Mutating a minibinder against the C-terminal region of Bacteroidales TonB

The target, the C-terminal region of a TonB protein from Bacteroidales, has the sequence: MAAFCISVGLMAQNARHFPQADGERARYNVQIDFRKVYISGICMMLNDGGAVNCCVFNEFGVPAISYTYNIATGKLKIVSIIGKMNRWYIKKMIKRDLAQLMSVLQKDGDGEYTNSRVGVKYSFTILNDTDNGTSE

The starting design, a 73-residue minibinder, has the sequence: DEEFKRVLIILESHYEEPGDVSLEKVIKEIVNLSGGSEKEIEKYKKRIEKLGVENKEKFLKILDIVAEKIKKQ

Predicted structure:
């Protein structure tokens, strides 16, 4: 699934909000906390005809979760997930929790979702191009 | 304590979608995660007894079934 993540990782201008319209792109800072932080990194998003293609990269730039979110139906499909998290019960939880979080992002811009039943917290914070343009 | 969090995720999955995740699947997964160790199951039970989870009594009953399955193997 590296090809899926590469196609999402783009050079085009990123929106400052959830990519609601066809062709829109966005980047988010991501933290997913399972009492120890399992993922700290960036999610890149591309809306393709109402299906938002998303790839979460960890802090080392490795794809950890790739998924699609359908704006019209609110359904989320996991495309791939890093092997440590590739267990049916984890994928089931993440699929449900990320779908809820995407709904929050659509409404509020930045978002958090907490699965209080198992104590997992998801945090997505919008990135602006100016926030991430520094090079040395 | 990542292992216990996985146990909790497995247990909750059954009660979130009962028709989708069978009790048999839950039991099998917890047996596997514990490495077939009754001692590990008792540790999970003690952790659950201290938690304020809604389904505590149901989870403890499932873990008793897991322990019995391990004992019979």
């Amino acid at each position: 699934m590296a090809a899926f993540c590469i196609s999402v990782g783009l050079m085009a201008q990123n929106a400052r909000h959830f990519p609601q319209a066809d062709g829109e792109r966005a980047r988010y800072n991501v933290q997913i906390d399972f009492r120890k932080v399992y993922i700290s990194g960036i999610c890149m998003m591309l809306n393709d005809g109402g299906a938002v293609n998303c790839c979460v990269f960890n802090e080392f730039g490795v794809p950890a979760i790739s998924y699609t979110y359908n704006i019209a139906t609110g359904k989320l499909k996991i495309v791939s997930i890093i092997g440590k998290m590739n267990r049916w019960y984890i994928k089931k939880m993440i699929k449900r929790d990320l779908a809820q979080l995407m709904s929050v992002l659509q409404k509020d811009g930045d978002g958090e979702y907490t699965n209080s039943r198992v104590g997992v917290k998801y945090s997505f914070t919008i990135l602006n191009d100016t926030d991430n343009g520094t090079s040395e | 304590d990542e292992e216990f969090k996985r146990v909790l995720i497995i247990l909750e999955s059954h009660y979130e979608e009962p028709g989708d995740v069978s009790l048999e699947k839950v039991i099998k997964e917890i047996v596997n995660l514990s490495g077939g160790s009754e001692k590990e199951i008792e540790k999970y039970k003690k952790r659950i007894e201290k938690l304020g989870v809604e389904n505590k009594e149901k989870f403890l009953k499932i873990l008793d079934i897991v322990a019995e399955k391990i004992k019979k193997q």

The target site centres on the helical residues K84, W88, Y89, I90, K92, M93 and R96, with F34 and V37 on strands and R35, K36, R87, R117 and V118 in loops. It thus combines aromatic and aliphatic surfaces with many positive charges. The binder meets it with its first helix, the following loop and part of its second helix. All structures and binding effects described here are computed, not measured, and may be mistaken. The starting design serves as the initial running best.

Trial 1 pairs E2P with I10F, both in the binder's first helix. E2 hydrogen-bonds to the target's Y38, and I10 rests against Y89. Predicted affinity is far lower, and the variant cannot be placed reliably on the target. Proline lacks glutamate's polar side chain and phenylalanine may crowd Y89, but their effects cannot be separated.

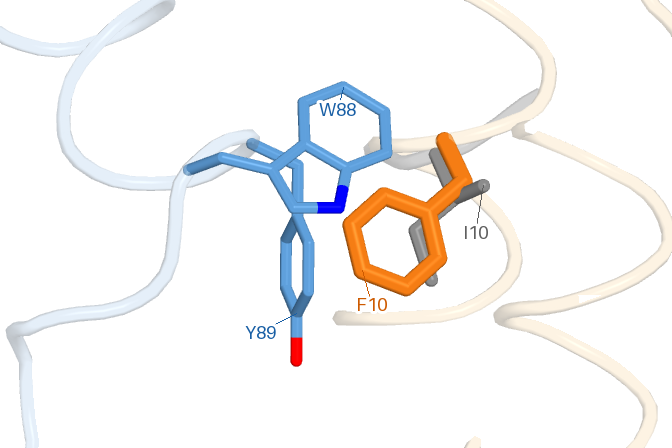
I10F beside the target's W88 and Y89, with the old side chain in gray, the new one in orange and target residues in blue. Here and below, any dashes link polar atoms that lie close in one sampled model; the text follows the consensus of the predictions, so the two can differ.

Trial 2 makes L8Y, at a first-helix leucine that lies against the target's V118. The modelled interaction gets much weaker. No dependable binding arrangement emerges, suggesting that a rigid ring with a polar tip suits this small hydrophobic contact poorly.

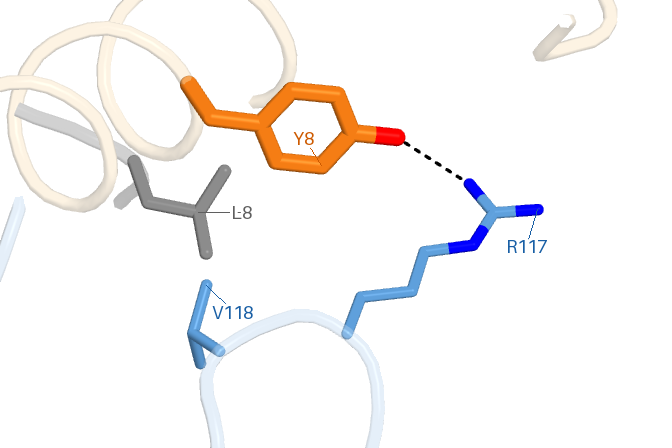
L8Y with the target's R117 and V118.

In trial 3 the mutation is I9L, in the same helix, where isoleucine touches the target's Y89 and M93. Predicted affinity drops sharply, and the binder's position becomes uncertain. The two side chains have the same size but branch at different carbons, so this patch probably selects for shape as well as hydrophobicity.

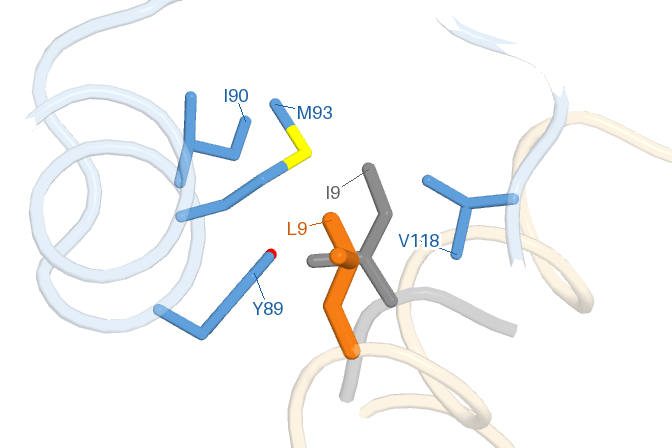
I9L among the target's Y89, I90, M93 and V118.

Trial 4 combines E12D and F59H. E12, in the first helix, contacts the target's R117 and V118 and forms a salt bridge with R117; F59, in the fourth, has no regular contact with the target. The modelled interaction gets stronger, and both mutations enter the running best. D12 retains the same partners, while H59 stays outside the interface. The binder's S13 gains contact with K92, and its K5 leaves F34 and lies near R35. The shorter acid may hold R117 with less flexibility to lose, although an indirect effect of H59 is also possible.

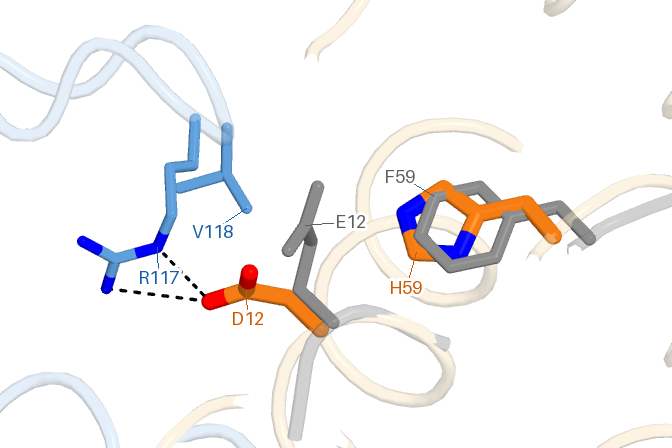
E12D and F59H, with the target's R117 and V118.

Trial 5 replaces the leucine against the target's V118 with isoleucine, L8I. The result is a much lower predicted affinity. I8 still reaches V118, but the binder's D12 no longer does, and R6 loses its hydrogen bond to the backbone of K84. New backbone hydrogen bonds involving the target's K92 accompany the loss of its salt bridge with E17. Branching nearer the backbone may shift how the whole helix sits.

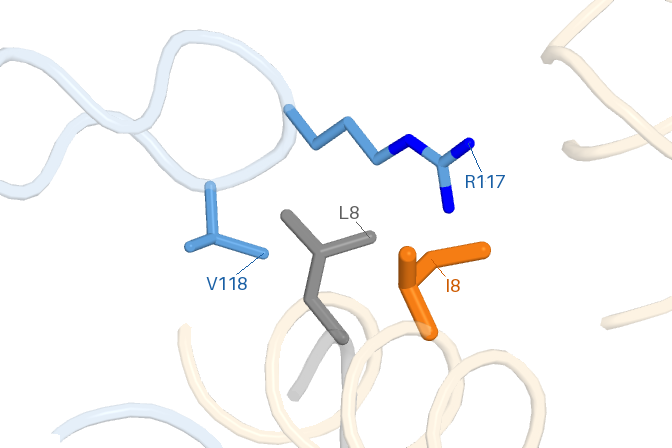
L8I next to the target's R117 and V118.

Trial 6 introduces I10M and S13N along the first helix. In the running best, I10 touches the target's W88 and Y89, and S13 touches W88 and K92. The modelled interaction gets weaker. M10 keeps only Y89, while N13 hydrogen-bonds to R96 and the Y89 backbone. R96 switches its salt bridge from the binder's E16 to D12, and the L8 contact with V118 and the R6 bond to K84 disappear. The new polar bonds may not repay the lost packing, though neither mutation can be singled out.

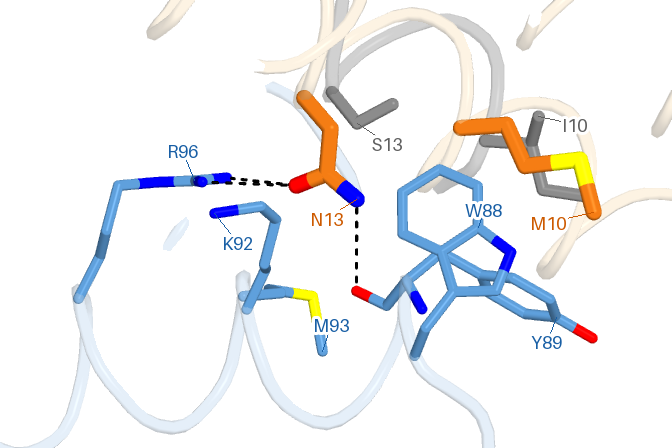
S13N and I10M with the target's W88, Y89, K92, M93 and R96.

Trial 7 makes D1S and L51M. The binder's N-terminal D1 only grazes the target's K36, and L51 in the third helix lies outside the interface. Predicted affinity is substantially lower. Neither new residue engages the target, but contacts shift elsewhere, with D12 losing V118 and S13 trading its packing against K92 for a backbone hydrogen bond. Removing an acid near a basic surface could matter, as could altered packing within the binder; the contacts do not account for so large an effect.

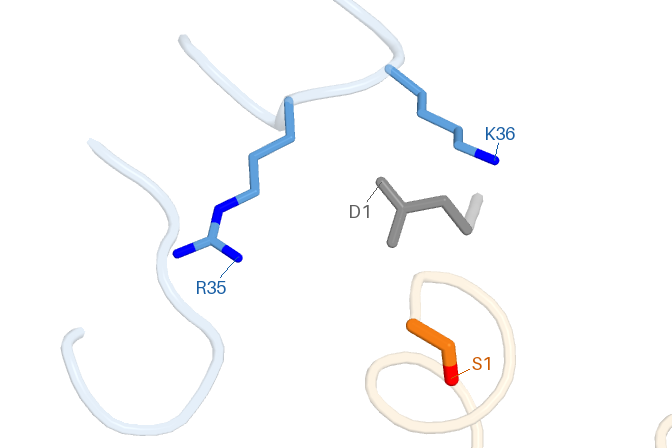
D1S near the target's R35 and K36.

Trial 8 applies I10V, shortening the binder side chain that meets the target's W88 and Y89. The modelled interaction weakens greatly. Valine keeps both aromatic partners, but R6 loses the K84 backbone, D12 loses V118 and E16 loses its salt bridge with R117. Any explanation probably lies in this wider adjustment, since the local contacts survive.

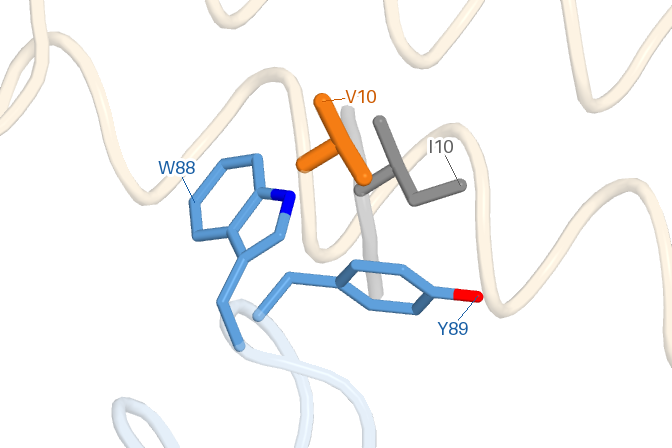
I10V against the target's W88 and Y89.

Trial 9 joins L8F, at the contact with the target's V118, to D20E, at a loop aspartate that forms a salt bridge with K92. Predicted affinity falls steeply. E20 preserves the bridge and F8 touches both R117 and V118, yet the binder's K5 and D12 lose their contacts with V118, and S13 loses W88. A ring displacing its neighbours would agree with the L8Y result, although D20E may contribute.

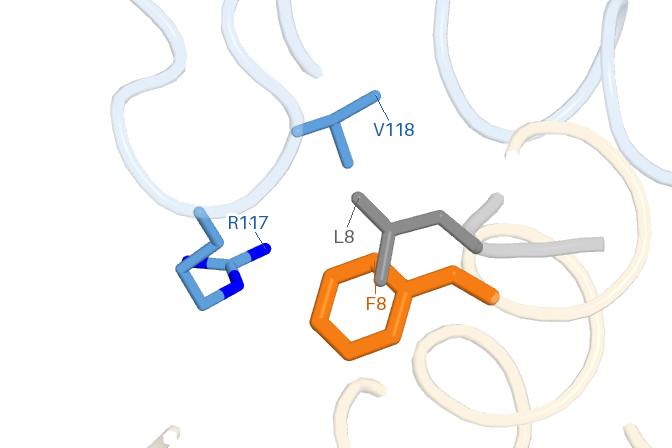
L8F with the target's R117 and V118.

Trial 10 brings together K5S and I65E. K5, in the first helix, hydrogen-bonds to the backbone of the target's V118 and G119 but sits near the positive R35; I65, in the fourth helix, has no lasting target contact. Predicted affinity is higher, and the pair is carried forward. S5 just brushes F34 and R35, E65 remains off the interface, and I10 loses contact with W88. Relief of repulsion from R35 may outweigh the lost hydrogen bonds. Both mutations also make the binder more negative, which could suit this basic site, so the credit cannot be divided.

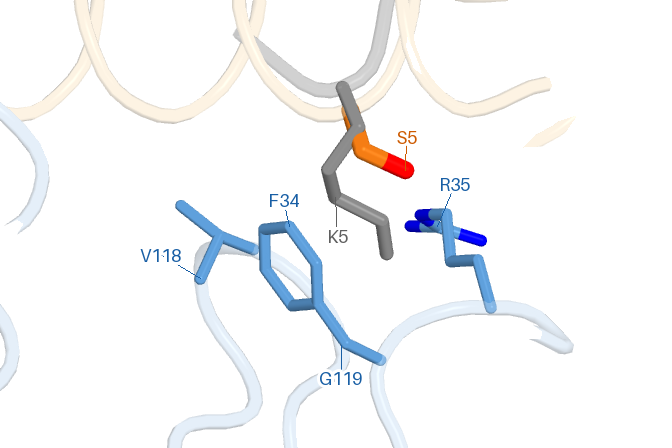
K5S with the target's F34, R35, V118 and G119.

Trial 11 makes I10V in this running best, where I10 touches only the target's Y89. Predicted affinity is essentially unchanged, and isoleucine stays. V10 meets both W88 and Y89, with no other change in contacts. Since the same mutation is costly in trial 8, tolerance for valine appears to depend on the background, which now includes S5 and E65.

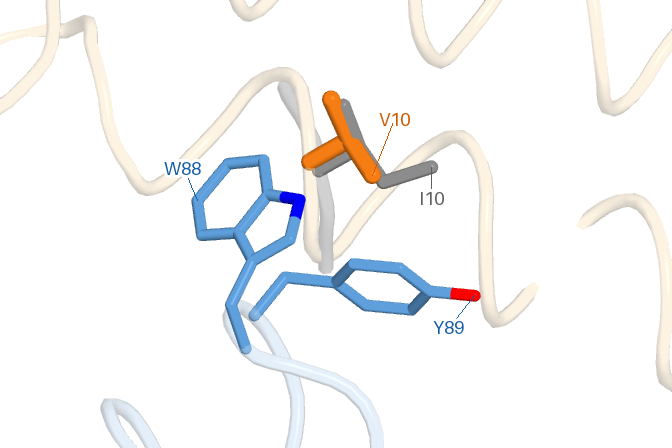
I10V beside the target's W88 and Y89.

Trial 12 combines I9W and E29R. I9 now nestles among the target's F34, Y89, I90, M93 and V118, while E29 in the second helix hydrogen-bonds to W88 and lies against both W88 and Y89. The modelled interaction gets far weaker, leaving no trustworthy model of the complex. Tryptophan may overfill a space that does not accept even leucine, and arginine removes a hydrogen-bond acceptor while adding positive charge. Either could suffice.

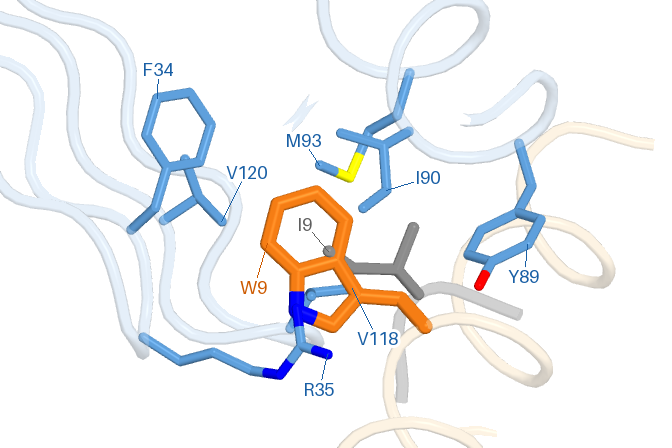
I9W among the target's F34, R35, Y89, I90, M93, V118 and V120.

Trial 13 makes E16A at the end of the first helix, where the glutamate forms salt bridges with the target's R96 and R117. The modelled interaction gets stronger, and A16 joins the running best. Alanine has only slight contact with either arginine, and the other contacts are unchanged, so they do not explain the gain. Salt bridges can contribute little once the costs of shedding water and immobilising side chains are paid, and alanine may also stabilise the helix.

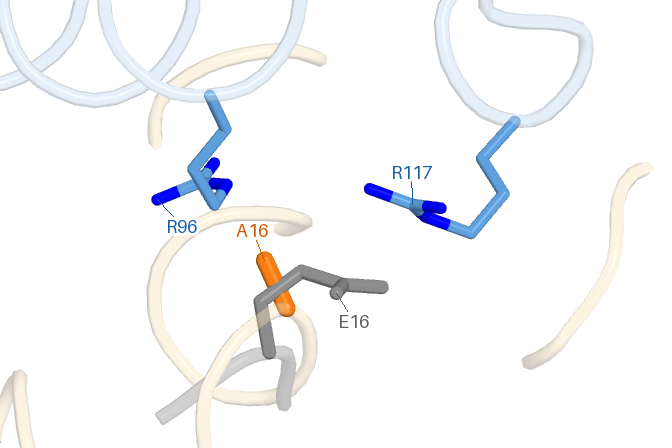
E16A with the target's R96 and R117.

Trial 14 pairs E2Q with E54K. At this stage the binder's E2 touches the target's V37 and forms a salt bridge with K84, and its loop residue E54 lies against R117. Predicted affinity is much lower, and the placement of the binder is unreliable. Neutralising one acid and reversing another, each beside a positive target residue, plausibly costs attraction and adds repulsion, in unknown proportions.

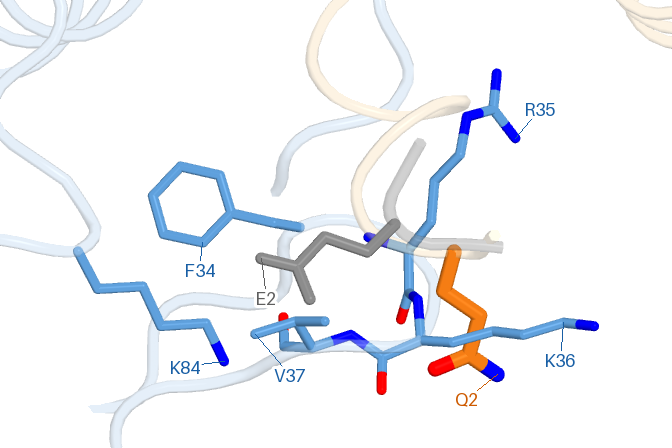
E2Q with the target's F34, R35, K36, V37 and K84.

Trial 15 makes V21D in the loop after the first helix, where valine rests against the target's W88 and K92. The modelled interaction gets weaker. D21 makes no persistent contact with the target, not even a salt bridge with K92. This position probably needs a nonpolar surface for the tryptophan ring and the lysine's hydrocarbon stem.

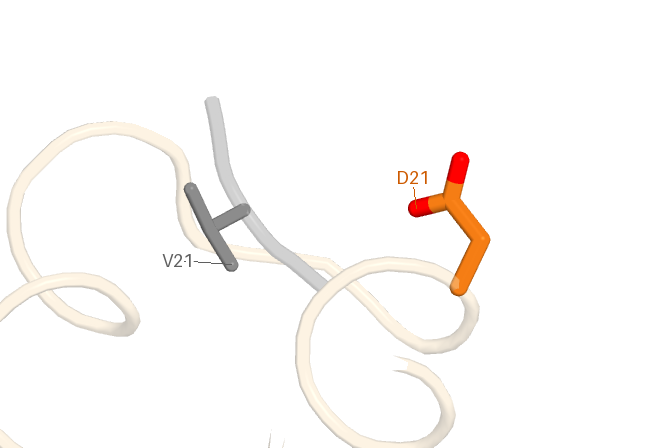
V21D, with no target residue near enough to be drawn.

In trial 16, S5E accompanies E17R. The binder's S5 lightly touches the target's F34 and R35, and its loop residue E17 grazes R96. Predicted affinity is far lower. The binder docks differently, with E5 against W88 and Y89 and in a salt bridge with K92, and R17 against V37 and hydrogen-bonded to the K36 backbone. Repulsion between R17 and R96 could disfavour the original arrangement, but the larger side chain at position 5 may also play a part.

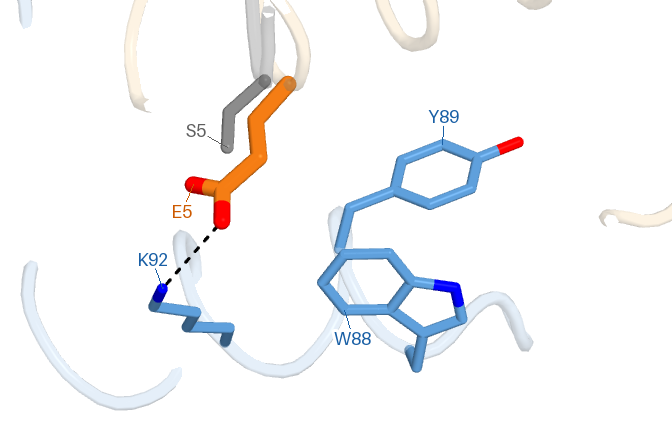
S5E with the target's W88, Y89 and K92.

Trial 17 makes L8Q and D20L, changing the leucine against the target's V118 and the aspartate paired with K92. The modelled interaction is greatly weakened, and no bound arrangement is well supported. A hydrophobic contact becomes polar while a charged partner becomes hydrophobic, so both are likely mismatches, though neither is isolated.

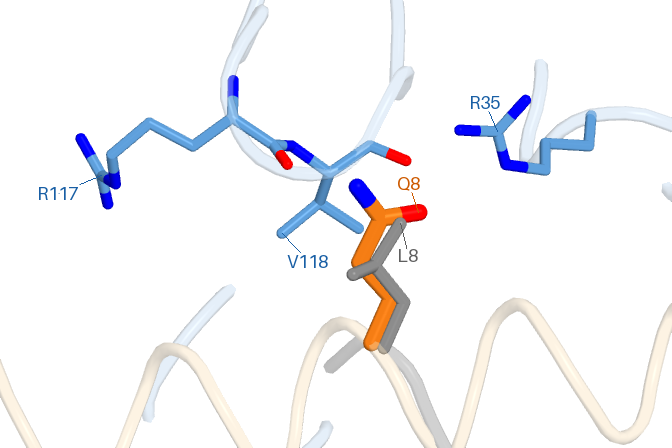
L8Q with the target's R35, R117 and V118.

Trial 18 combines E2H and E29D. The binder's E2 contacts the target's V37 and K84, and E29 hydrogen-bonds to W88 while lying against Y89. Predicted affinity is again much lower. H2 is disengaged from the target and D29 scarcely reaches W88. The binder's R6 also loses its hydrogen bonds to K84 and Y89, and V21 loses K92. Histidine probably cannot replace the salt bridge with K84, and aspartate may be too short to serve W88; either could loosen the neighbouring contacts.

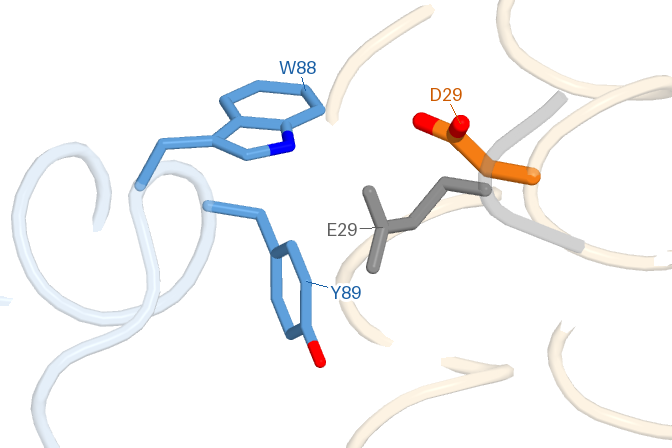
E29D beside the target's W88 and Y89.

The overall best is the design from trial 13, carrying K5S, E12D, E16A, F59H and I65E. Its predicted affinity is far higher than that of the starting design, and its interface is modelled with confidence. Its sequence is: DEEFSRVLIILDSHYAEPGDVSLEKVIKEIVNLSGGSEKEIEKYKKRIEKLGVENKEKHLKILDEVAEKIKKQ

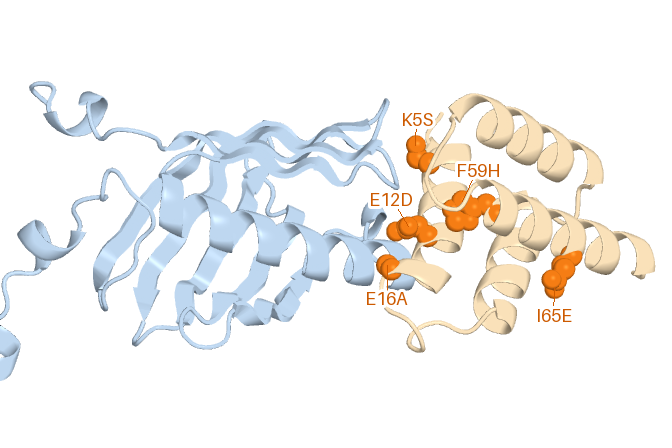
The final complex, with the target in pale blue, the binder in pale orange and side chains that differ from the start as orange spheres.

The predictions favour a binder with closely fitted aliphatic side chains on its first helix: leucine at 8 against the target's V118, and isoleucine at 9 against Y89, M93 and V118. Even swapping these isomers is costly. Position 10 suits isoleucine against Y89, with valine tolerated in only one of the backgrounds tried. The target's W88 is met by the binder's S13, K25 and a nonpolar V21, together with a hydrogen bond from E29. The binder's R6, never mutated, hydrogen-bonds to Y89 and the K84 backbone.

Around this core, the predictions favour acids at binder positions 2, 12 and 20, facing the target's K84, R117 and K92, although the evidence comes from paired mutations. Alanine is preferred to glutamate at 16, and serine at 5 belongs to a favourable pair. The changes to avoid are bulky or reshaped side chains at 8 and 9, aspartate at 21 and, more tentatively, a shorter acid at 29 or added positive charge facing the target's arginines and lysines.